# Side-chain changes in an antibody against a sulfur relay protein

The target was a TusE/DsrC/DsvC family sulfur relay protein from Thermanaerosceptrum fracticalcis.

Target sequence: MAMARMDREGYLVDWSEWDEEVAQVLARDEGIEHLTEKHWLVISFIRNYYEDFQQIPSLRKICTHTGLNTLEIYRLFPSGPVRGPCRIAGLSSLSGC

Starting antibody Fv, numbered sequentially along each chain: VH: QVQLVQSGAEVKKPGSSVKVSCKASGGTSDLQAISWVRQAPGQGLEWMGGIVLTIGTANYAQKFQGRVTITADESTSTAYMELSSLRSEDTAVYYCARLSFINRELDFWGQGTLVTVSS VL: DIQMTQSPSSLSASVGDRVTITCRASQSVLFFLNWYQQKPGKAPKLLIYAASNLQSGVPSRFSGSGSGTDFTLTISSLQPEDFATYYCQQNYKKPLTFGQGTKVEIK

Here is the predicted structure of the unmutated complex.
């Protein structure tokens, strides 16, 4: 049985264990009942960017490439427009969250 | 508007290599990625891999791991795809296409390069 | 790898007909599904991105719907210039994968 492991700060321990179910668990812990298309656009951009650059994108890059403004991203991710979606994307403070 | 222009058609013997170029022009994004997609005669589309031009990091579909090398020259906005150990089944049109980071769609395509592998 | 299966493999239809092409993913790709049109001897052309969004310059008779594993491309009133092969493609995870294609013939 493989269950996704979280550290004591609530971050995913193993990036390779991330999937939709893990993302939904993290989202509920962040107070997000349902991940909408806009949520997934941000989360997927962050994962794609990190896969290619091994860095977290800035808020400006997130806005530019998703087409969402900063207010929209704050509404989507209450704990912060970068930290929230970064954690839900399976990244940690060690990745720069 | 982005344009992608590829090098010309090639005829190759089995066991040899081919290198196809793809020159991008008209792009202004700091996230510019090129993918390579092939299409055998009468067949569908197959993604081979891609590269981010600004940092030169390439990625490959597992099927092509070890046989394909994708590189880029950012100063000329040119990506290259080299396929080695060619076989008759590698006969195909090879396309380059720009990969959008917004929705990872292939929004601009090169004209295609026919590579024929025959003995 | 995520496998994409299109249906039908080919179809014939008359000008003015409503045409529906389906695409099924072997696992959820959320809404990360694109549609392409390819005419003989030409490179593919993007029609629909993110399941339902029309690419600039694409006629409004084209529409896309679906999410998760099941997606549909619809041509509301088929035109003579719509003779082509249509491909779906998921972009949720690498490797990016395409359906096998659906050839649309106009009679």
């Amino acid at each position: 049985m493989a269950m996704a492991r979280m550290d004591r700060e609530g971050y995913l321990v193993d990036w390779s264990e991330w999937d939709e179910e893990v993302a939904q668990v993290l989202a509920r812990d962040e107070g997000i009942e349902h991940l909408t298309e806009k949520h997934w656009l941000v989360i997927s951009f962050i994962r794609n960017y990190y896969e290619d650059f091994q860095q977290i994108p800035s808020l400006r890059k997130i806005c530019t490439h998703t087409g969402l403004n900063t207010l929209e991203i704050y509404r989507l991710f209450p704990s912060g427009p970068v930290r929230g979606p970064c954690r839900i994307a399976g990244l940690s403070s060690l990745s720069g969250c | 508007q982005v344009q992608l222009v590829q090098s010309g058609a090639e005829v190759k013997k089995p066991g040899s290599s081919v290198k196809v170029s793809c020159k991008a022009s008209g792009g202004t994004s700091d996230l510019q990625a090129i993918s390579w997609v092939r299409q055998a005669p009468g067949q569908g589309l197959e993604w081979m891999g891609g590269i981010v031009l600004t940092i030169g990091t390439a990625n490959y579909a597992q099927k092509f791991q070890g046989r394909v090398t994708i590189t880029a020259d950012e100063s000329t906005s040119t990506a290259y795809m080299e396929l080695s150990s060619l076989r008759s089944e590698d006969t195909a049109v090879y396309y380059c296409a720009r990969l959008s980071f917004i929705n990872r769609e292939l929004d601009f395509w090169g004209q295609g390069t026919l590579v024929t592998v025959s003995s | 790898d995520i496998q994409m299966t299109q249906s039908p493999s080919s179809l014939s239809a008359s000008v003015g007909d409503r045409v529906t092409i389906t695409c099924r993913a072997s696992q959820s790709v959320l809404f990360f599904l694109n549609w392409y049109q390819q005419k003989p001897g030409k490179a593919p052309k993007l029609l629909i991105y993110a399941a339902s969004n029309l690419q600039s310059g694409v006629p409004s008779r084209f529409s896309g719907s679906g999410s998760g594993t099941d997606f549909t491309l619809t041509i509301s009133s088929l035109q003579p210039e719509d003779f082509a092969t249509y491909y779906c493609q998921q972009n949720y995870k690498k490797p990016l994968t395409f359906g096998q294609g659906t050839k649309v013939e106009i009679k």

All structures and binding effects described here were predicted by computation, not measured.

## 1. Light Leu30Phe/Tyr92Met

In the starting design, the first parent, light Leu30 in CDR-L1 lay against target Glu20 and Trp40, while light Tyr92 in CDR-L3 grazed Trp18 and Glu20. Replacing them with phenylalanine and methionine ranked worse. The variant could not be placed reliably on the target, so no contacts explained the loss.

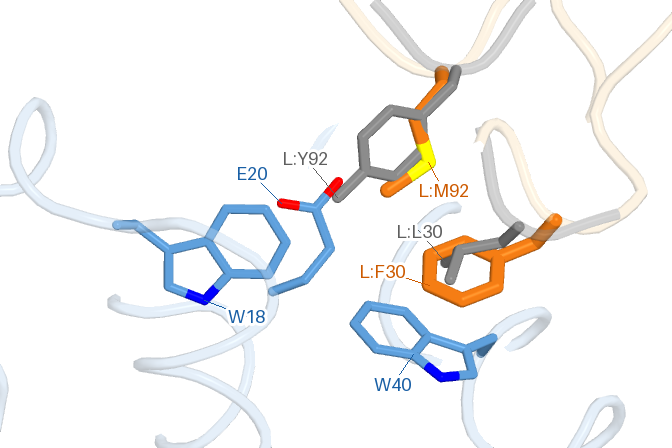
Light Leu30Phe/Tyr92Met near target Trp18, Glu20 and Trp40, with old side chains in gray, new ones in orange and target residues in blue. Each close-up shows one of several predicted models, with close polar atoms joined by dashes; the text follows the consensus of the predictions, so the two can differ.

## 2. Heavy Asp30Asn/Phe101Trp

Heavy Asp30 in CDR-H1 formed a salt bridge with target Lys61, and heavy Phe101 in CDR-H3 rested on Phe45, Asp52 and Phe53. With asparagine and tryptophan in their places, predicted binding was weaker. The binding geometry was uncertain, but losing the charge pair or crowding the site with a larger ring could have been responsible.

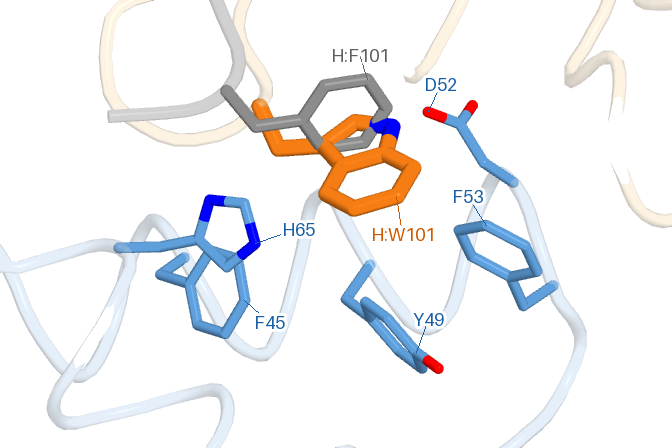
Heavy Phe101Trp with target Phe45, Tyr49, Asp52, Phe53 and His65.

## 3. Heavy Arg104Thr and light Phe32Leu

Heavy Arg104 in CDR-H3 lay against target Asn48, hydrogen-bonded to it and formed a salt bridge with Asp52. Light Phe32 in CDR-L1 covered Trp40 and Ser44. Shortening both was predicted to be damaging, and no dependable complex emerged. Threonine lacks arginine's reach and charge, and leucine offers tryptophan no flat face, so either change may have contributed.

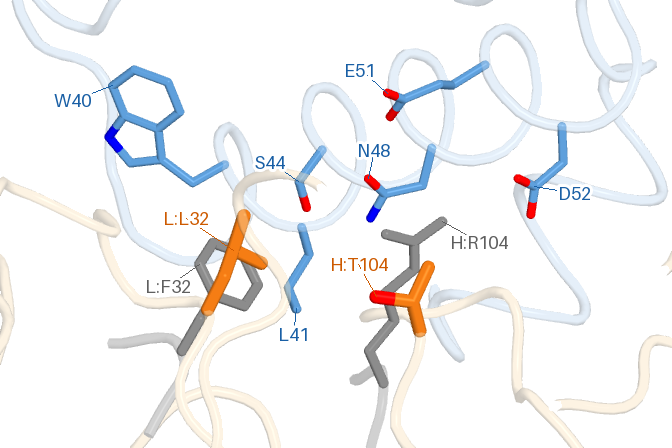
Heavy Arg104Thr and light Phe32Leu with target Trp40, Ser44, Asn48 and Asp52.

## 4. Heavy Arg104Leu and light Tyr92Phe

This variant put leucine in place of the arginine that engaged target Asn48 and Asp52, and removed the hydroxyl from light Tyr92, near Trp18 and Glu20. By the model, it was less likely to bind. Its orientation was unresolved, though the loss of arginine's polar bonds, which leucine cannot make, was a possible cause.

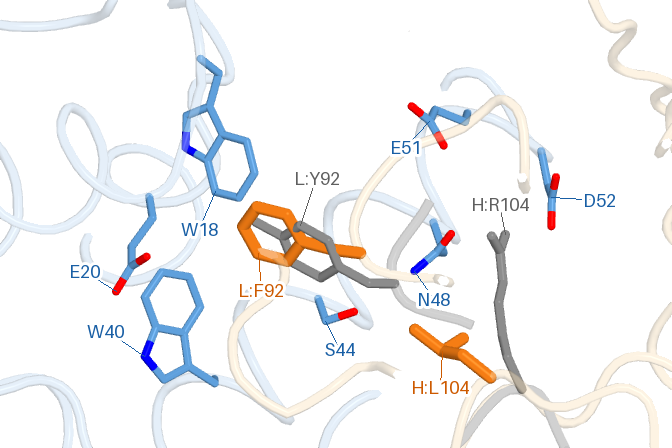
Heavy Arg104Leu and light Tyr92Phe with target Trp18, Glu20, Trp40, Asn48 and Asp52.

## 5. Heavy Arg104Gln and light Leu30Val

Heavy Arg104, the partner of target Asn48 and Asp52, became neutral glutamine, and light Leu30, against Glu20 and Trp40, became the shorter valine. Predicted affinity decreased, again without a trustworthy structure. The starting interface may have relied on the arginine's salt bridge, but every replacement had come with a second change.

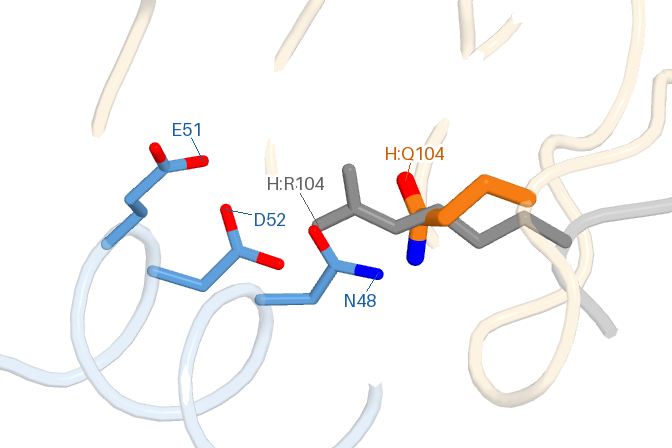
Heavy Arg104Gln with target Asn48, Glu51 and Asp52.

## 6. Heavy Phe101Leu and light Phe31Gln/Phe32Ile

These changes replaced heavy Phe101, on target Phe45, Asp52 and Phe53, along with the CDR-L1 rings of light Phe31, on Glu37 and Trp40, and light Phe32, on Trp40 and Ser44. The variant ranked worse and the parent was kept. No credible arrangement was found, although removing both rings from around Trp40 plausibly cost nonpolar packing.

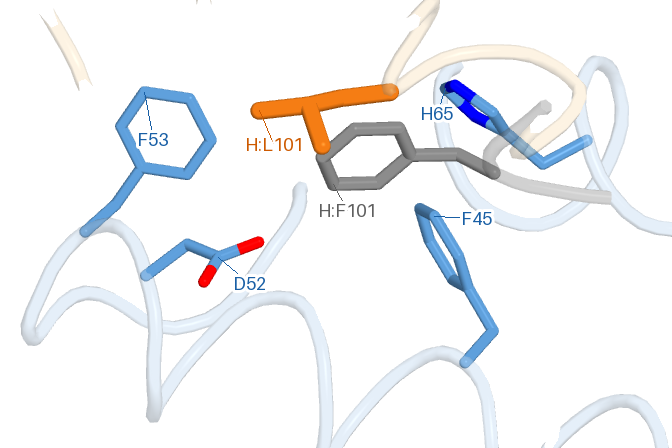
Heavy Phe101Leu with target Phe45, Asp52, Phe53 and His65.

## 7. Heavy Thr57Val/Phe101Tyr and light Leu30Pro

Heavy Thr57 in CDR-H2, which only brushed target Asp52, became valine. Heavy Phe101, on Phe45, Asp52 and Phe53, gained a hydroxyl, and light Leu30, on Glu20 and Trp40, became proline. The combination was predicted to be advantageous and became the parent.

Heavy Tyr101 lay against target Phe45 and Asn48 and hydrogen-bonded to Asp52, whose salt bridge with heavy Arg104 disappeared. Light Pro30 kept leucine's partners, while heavy Val57 made no lasting contact. Tyrosine probably suited a helix surface that mixes aromatic and acidic groups, though its contribution was not isolated.

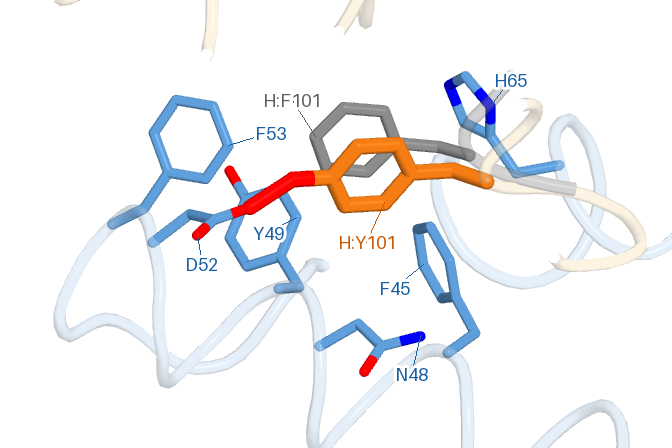
Heavy Phe101Tyr with target Phe45, Asn48, Tyr49, Asp52 and Phe53.

## 8. Heavy Leu31Ile/Ile102Leu

Heavy Leu31 in CDR-H1 sat among target Phe45, Tyr49, Phe53 and His65, and heavy Ile102 in CDR-H3 touched His65 and Thr66. When each was exchanged for its isomer, predicted affinity increased, and both changes were carried forward.

Heavy Ile31 kept all those partners except Phe45. Heavy Leu102 met target Leu41 and Thr66, and its backbone hydrogen-bonded to Ser44. Heavy Tyr101 also reached target Phe53, and light Ser52 bonded to Glu37. The altered branching may have let the loops settle more closely against the helices.

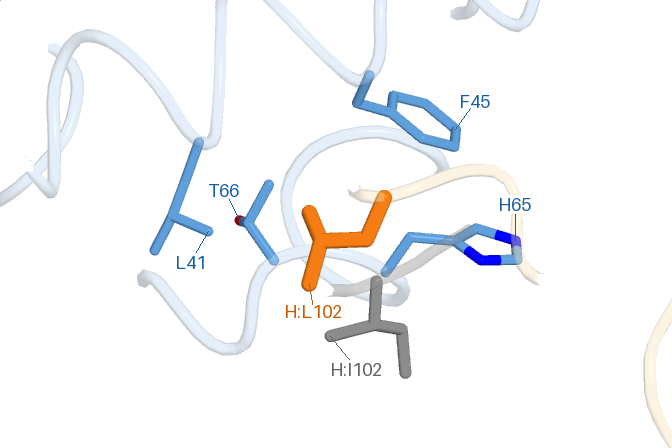
Heavy Ile102Leu with target Leu41, Phe45, His65 and Thr66.

## 9. Heavy Val52Thr and light Ser28Gly/Asn53Gly

Heavy Val52 in CDR-H2, against target Asp52 and Phe53, became threonine. Glycine replaced both light Ser28 in CDR-L1, which hydrogen-bonded to Glu20, and light Asn53 in CDR-L2, which had no persistent partner. Predicted binding was much weaker.

Heavy Thr52 stayed on target Phe53 and bonded to Asp52, but light Gly28 scarcely reached Glu20, and light Gly53 remained unengaged. Heavy Tyr101 left target Tyr49, and the bonds to Ser44 and Glu37 vanished. A polar group beside Phe53, the missing serine hydroxyl and more flexible loops could each have contributed.

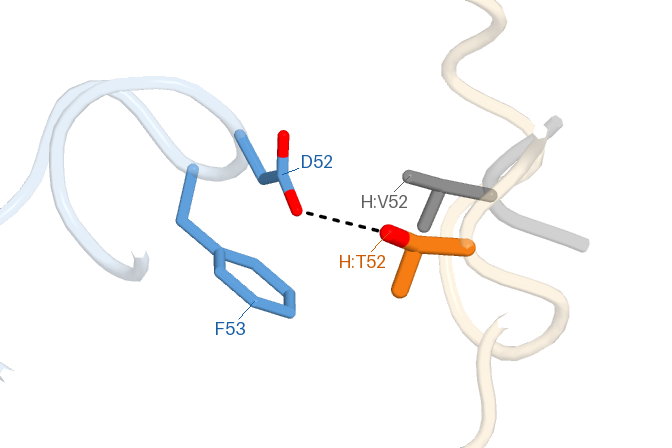
Heavy Val52Thr with target Asp52 and Phe53.

## 10. Heavy Ile31Val and light Phe31Tyr

Heavy Ile31, spanning target Tyr49, Phe53 and His65, was shortened by a carbon, while light Phe31, on Glu37 and Trp40, gained a hydroxyl. This pair ranked worse than the parent.

Light Tyr31 kept the same partners without adding a hydrogen bond. Heavy Val31 retained only Phe53, and neighboring heavy Asp30 lost a hydrogen bond to target His65. Valine was probably too short to fill this aromatic cluster, although a cost from the tyrosine could not be excluded.

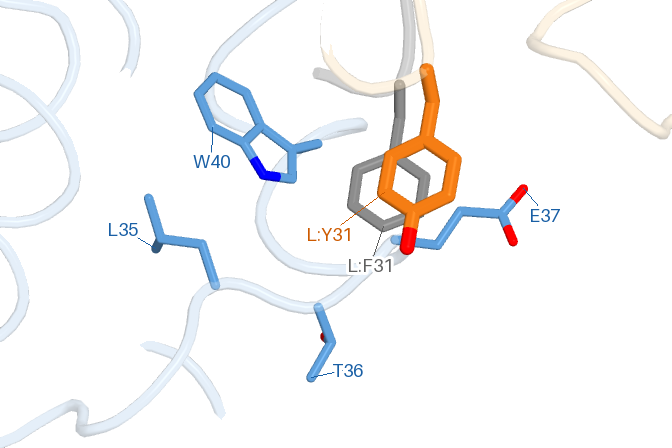
Light Phe31Tyr with target Leu35, Thr36, Glu37 and Trp40.

## 11. Heavy Val57Arg and light Tyr92Phe

Heavy Val57, which had no stable target contact, became arginine, and light Tyr92, now hydrogen-bonded to the backbone of target Glu20, became phenylalanine. The model made this variant more likely to bind, and it became the parent.

Heavy Arg57 reached the backbone of target Glu51 and lay against Gln54, while light Phe92 nestled among Trp18, Glu20 and Trp40. Light Ser28 leaned on Glu20, light Lys93 bonded to the Trp18 backbone, and light Lys94 formed a salt bridge with Asp52. These gains apparently outweighed the loss of CDR-H3 backbone bonds to Ser44 and Asn48 and of its contact with Phe53. Tyr92Phe had also been in variant 4, so its value may depend on the accompanying changes.

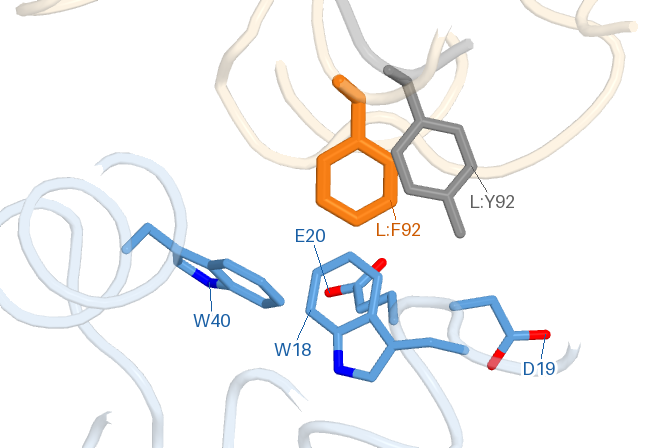
Light Tyr92Phe with target Trp18, Asp19, Glu20 and Trp40.

## 12. Heavy Ile31Leu/Leu102Gly

Heavy Ile31, now touching target Phe45, Tyr49, Phe53 and His65, returned to leucine, and heavy Leu102, on Thr66, lost its side chain. The changes were predicted to be tolerated, with no clear gain, and the parent stayed.

Heavy Leu31 kept the same partners, heavy Gly102 only skimmed target Leu41 and His65, and light Phe92 gained Asp19. The side chain at heavy 102 seemed to contribute little in this parent.

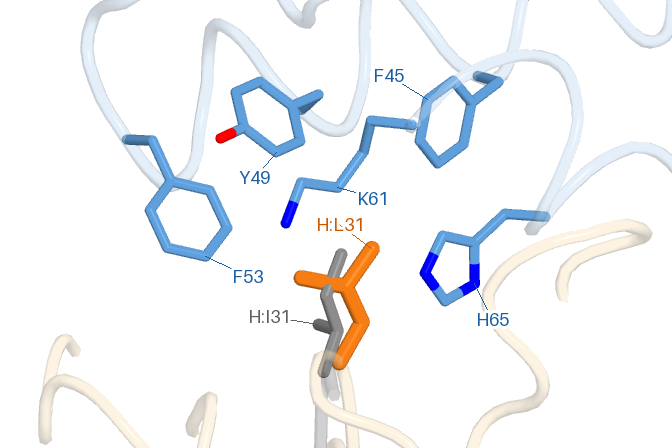
Heavy Ile31Leu with target Phe45, Tyr49, Phe53, Lys61 and His65.

## 13. Heavy Ile31Leu and light Asn53Ser

The same exchange at heavy 31, among the target's aromatic residues, was paired with serine in place of light Asn53, which lightly touched Glu37. Predicted affinity was essentially unchanged, and neither change was kept.

Leucine again matched isoleucine's contacts, light Ser53 had no regular partner, and heavy Arg57 picked up target Asp52. Light 53 was probably too peripheral for this change to matter.

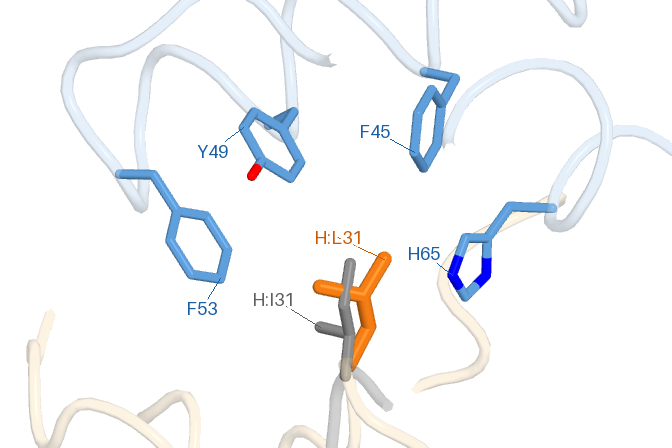
Heavy Ile31Leu with target Phe45, Tyr49, Phe53 and His65.

## 14. Heavy Val52Tyr/Leu102His

Rings replaced heavy Val52, against target Asp52 and Phe53, and heavy Leu102, against Thr66. The model predicted these changes to be damaging.

Heavy Tyr52 kept valine's partners and hydrogen-bonded to Asp52, while heavy His102 lay on target His65 and bonded to its backbone. However, heavy Tyr101 lost its packing on Asn48 and its bond to Asp52, and heavy Arg104 lost its bond to Asn48. As with threonine in variant 9, a hydroxyl at heavy 52 may have won a bond to Asp52 at the expense of CDR-H3's fit.

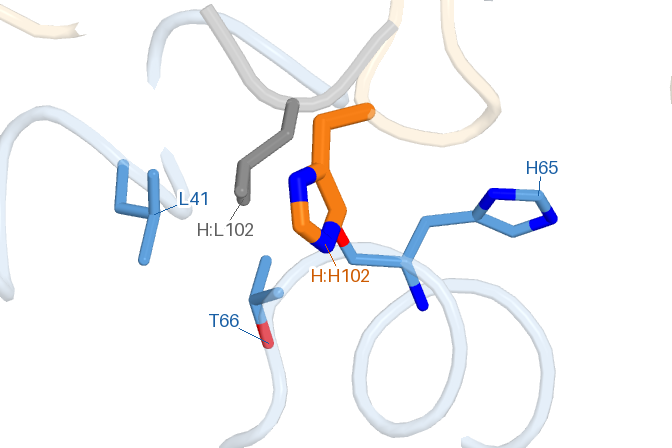
Heavy Leu102His with target Leu41, His65 and Thr66.

## 15. Heavy Ile31Leu/Arg57Thr/Tyr101Ile

Heavy Ile31, in the aromatic cluster, became leucine, and heavy Arg57, at the target Glu51 backbone and Gln54, became threonine. Isoleucine replaced heavy Tyr101, which lay on Phe45, Asn48 and Tyr49 and bonded to Asp52. The variant ranked about level with the parent, which was retained.

Heavy Leu31 preserved its contacts, but heavy Thr57 only grazed target Asp52 and Gln54. Heavy Ile101 still covered Phe45 and Tyr49, and its backbone bonded to Asn48. Heavy Arg104 regained the Asp52 salt bridge and bonded to the Asn48 backbone, perhaps compensating for the lost hydroxyl.

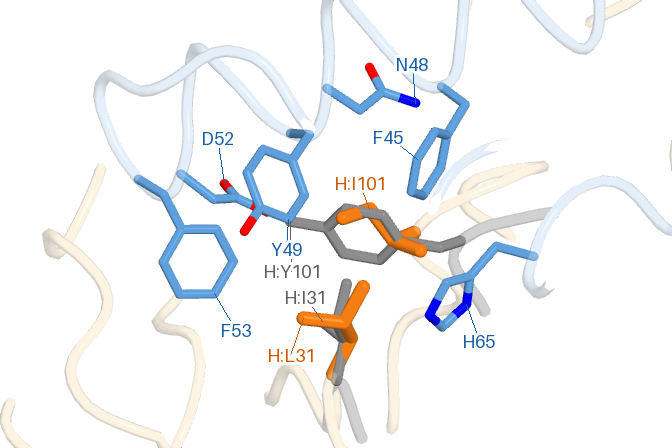
Heavy Tyr101Ile/Ile31Leu with target Phe45, Asn48, Tyr49, Asp52, Phe53 and His65.

## 16. Heavy Leu102Gln and light Pro30Ile

Heavy Leu102, on target Thr66, became glutamine, and light Pro30, on Glu20 and Trp40, became isoleucine. Predicted binding was stronger, making this the new parent.

Heavy Gln102 lay against target His65, and light Ile30 kept proline's partners. Light Phe31 gained Leu41, while light Phe92 lost Glu20. Isoleucine may have seated CDR-L1 better, or glutamine may have suited the polar surroundings of His65, but these small contact shifts did not settle the cause.

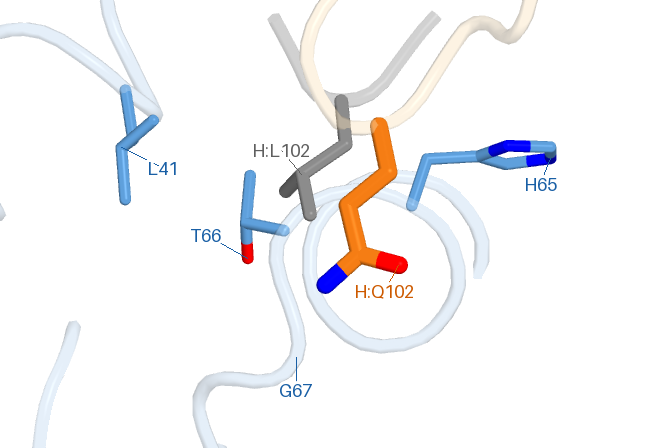
Heavy Leu102Gln with target Leu41, His65, Thr66 and Gly67.

## 17. Heavy Ile31Leu/Arg104Gln

Leucine replaced heavy Ile31, on target Tyr49, Phe53 and His65, and glutamine replaced heavy Arg104, which now only rested against Asn48. By the model, the variant was about as likely to bind as the parent, and it was not adopted.

Heavy Leu31 added target Phe45, and heavy Gln104 stayed on Asn48. Heavy Tyr101 gained packing on Asp52 and a bond to the Tyr49 backbone. Unlike in variant 5, the arginine had no salt bridge to lose, which probably made it replaceable.

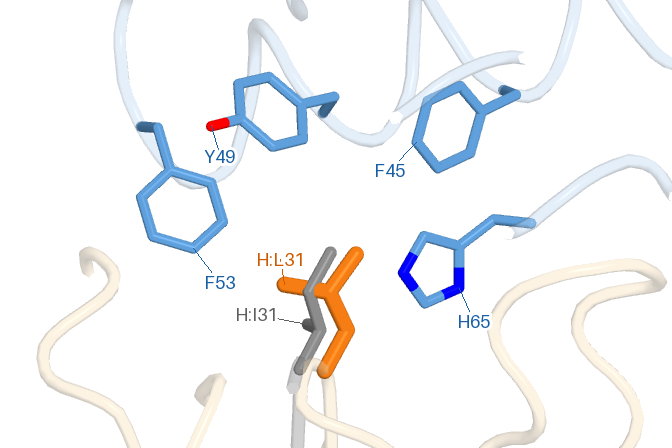
Heavy Ile31Leu with target Phe45, Tyr49, Phe53 and His65.

## The final design and what the target favors

Variant 16 was the best overall. It ranked far better than the start and had a confidently predicted interface. Its net changes were heavy Leu31Ile/Thr57Arg/Phe101Tyr/Ile102Gln and light Leu30Ile/Tyr92Phe.

Final sequence: VH: QVQLVQSGAEVKKPGSSVKVSCKASGGTSDIQAISWVRQAPGQGLEWMGGIVLTIGRANYAQKFQGRVTITADESTSTAYMELSSLRSEDTAVYYCARLSYQNRELDFWGQGTLVTVSS VL: DIQMTQSPSSLSASVGDRVTITCRASQSVIFFLNWYQQKPGKAPKLLIYAASNLQSGVPSRFSGSGSGTDFTLTISSLQPEDFATYYCQQNFKKPLTFGQGTKVEIK

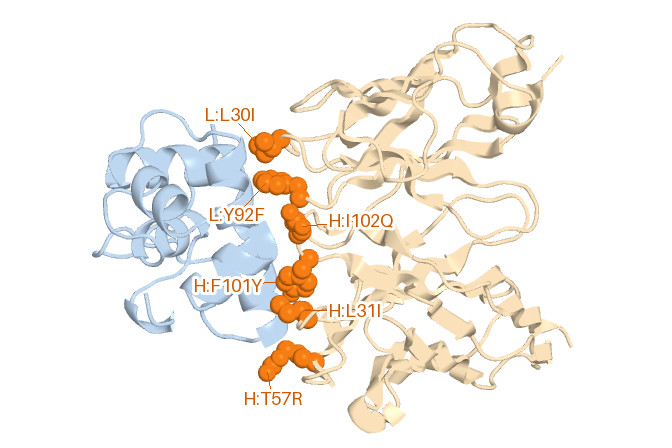
The final complex, with the target in pale blue, the binder in pale orange and side chains that differ from the start as orange spheres.

Because changes always came in groups, preferences at single positions remained inferences. The predictions favored nonpolar cover for two aromatic patches. Target Phe45, Tyr49, Phe53 and His65 were served by isoleucine or leucine at heavy 31, valine at heavy 52, the untested heavy Ile55, and tyrosine at heavy 101, where isoleucine was tolerated in one combination. Target Trp40 was surrounded by phenylalanines at light 31, 32 and 92 and by isoleucine at light 30, where proline also served.

Around these patches, the predictions favored complementary polar groups: heavy Asp30 for target Lys61, light Ser28 for Glu20, light Lys94 for Glu51 and Asp52, and the long heavy Arg57 for the backbone nearby. Target Asp52 had a CDR-H3 partner in the better designs, through the Tyr101 hydroxyl, with the Arg104 charge as an apparent alternative. Heavy 102 was more permissive, accepting leucine, glutamine or glycine.

The predictions argued against shortening heavy 31, enlarging heavy 101 to tryptophan, removing the rings or serine hydroxyl from CDR-L1, and placing a hydroxyl at heavy 52, where a new hydrogen bond came with losses in the neighboring interface.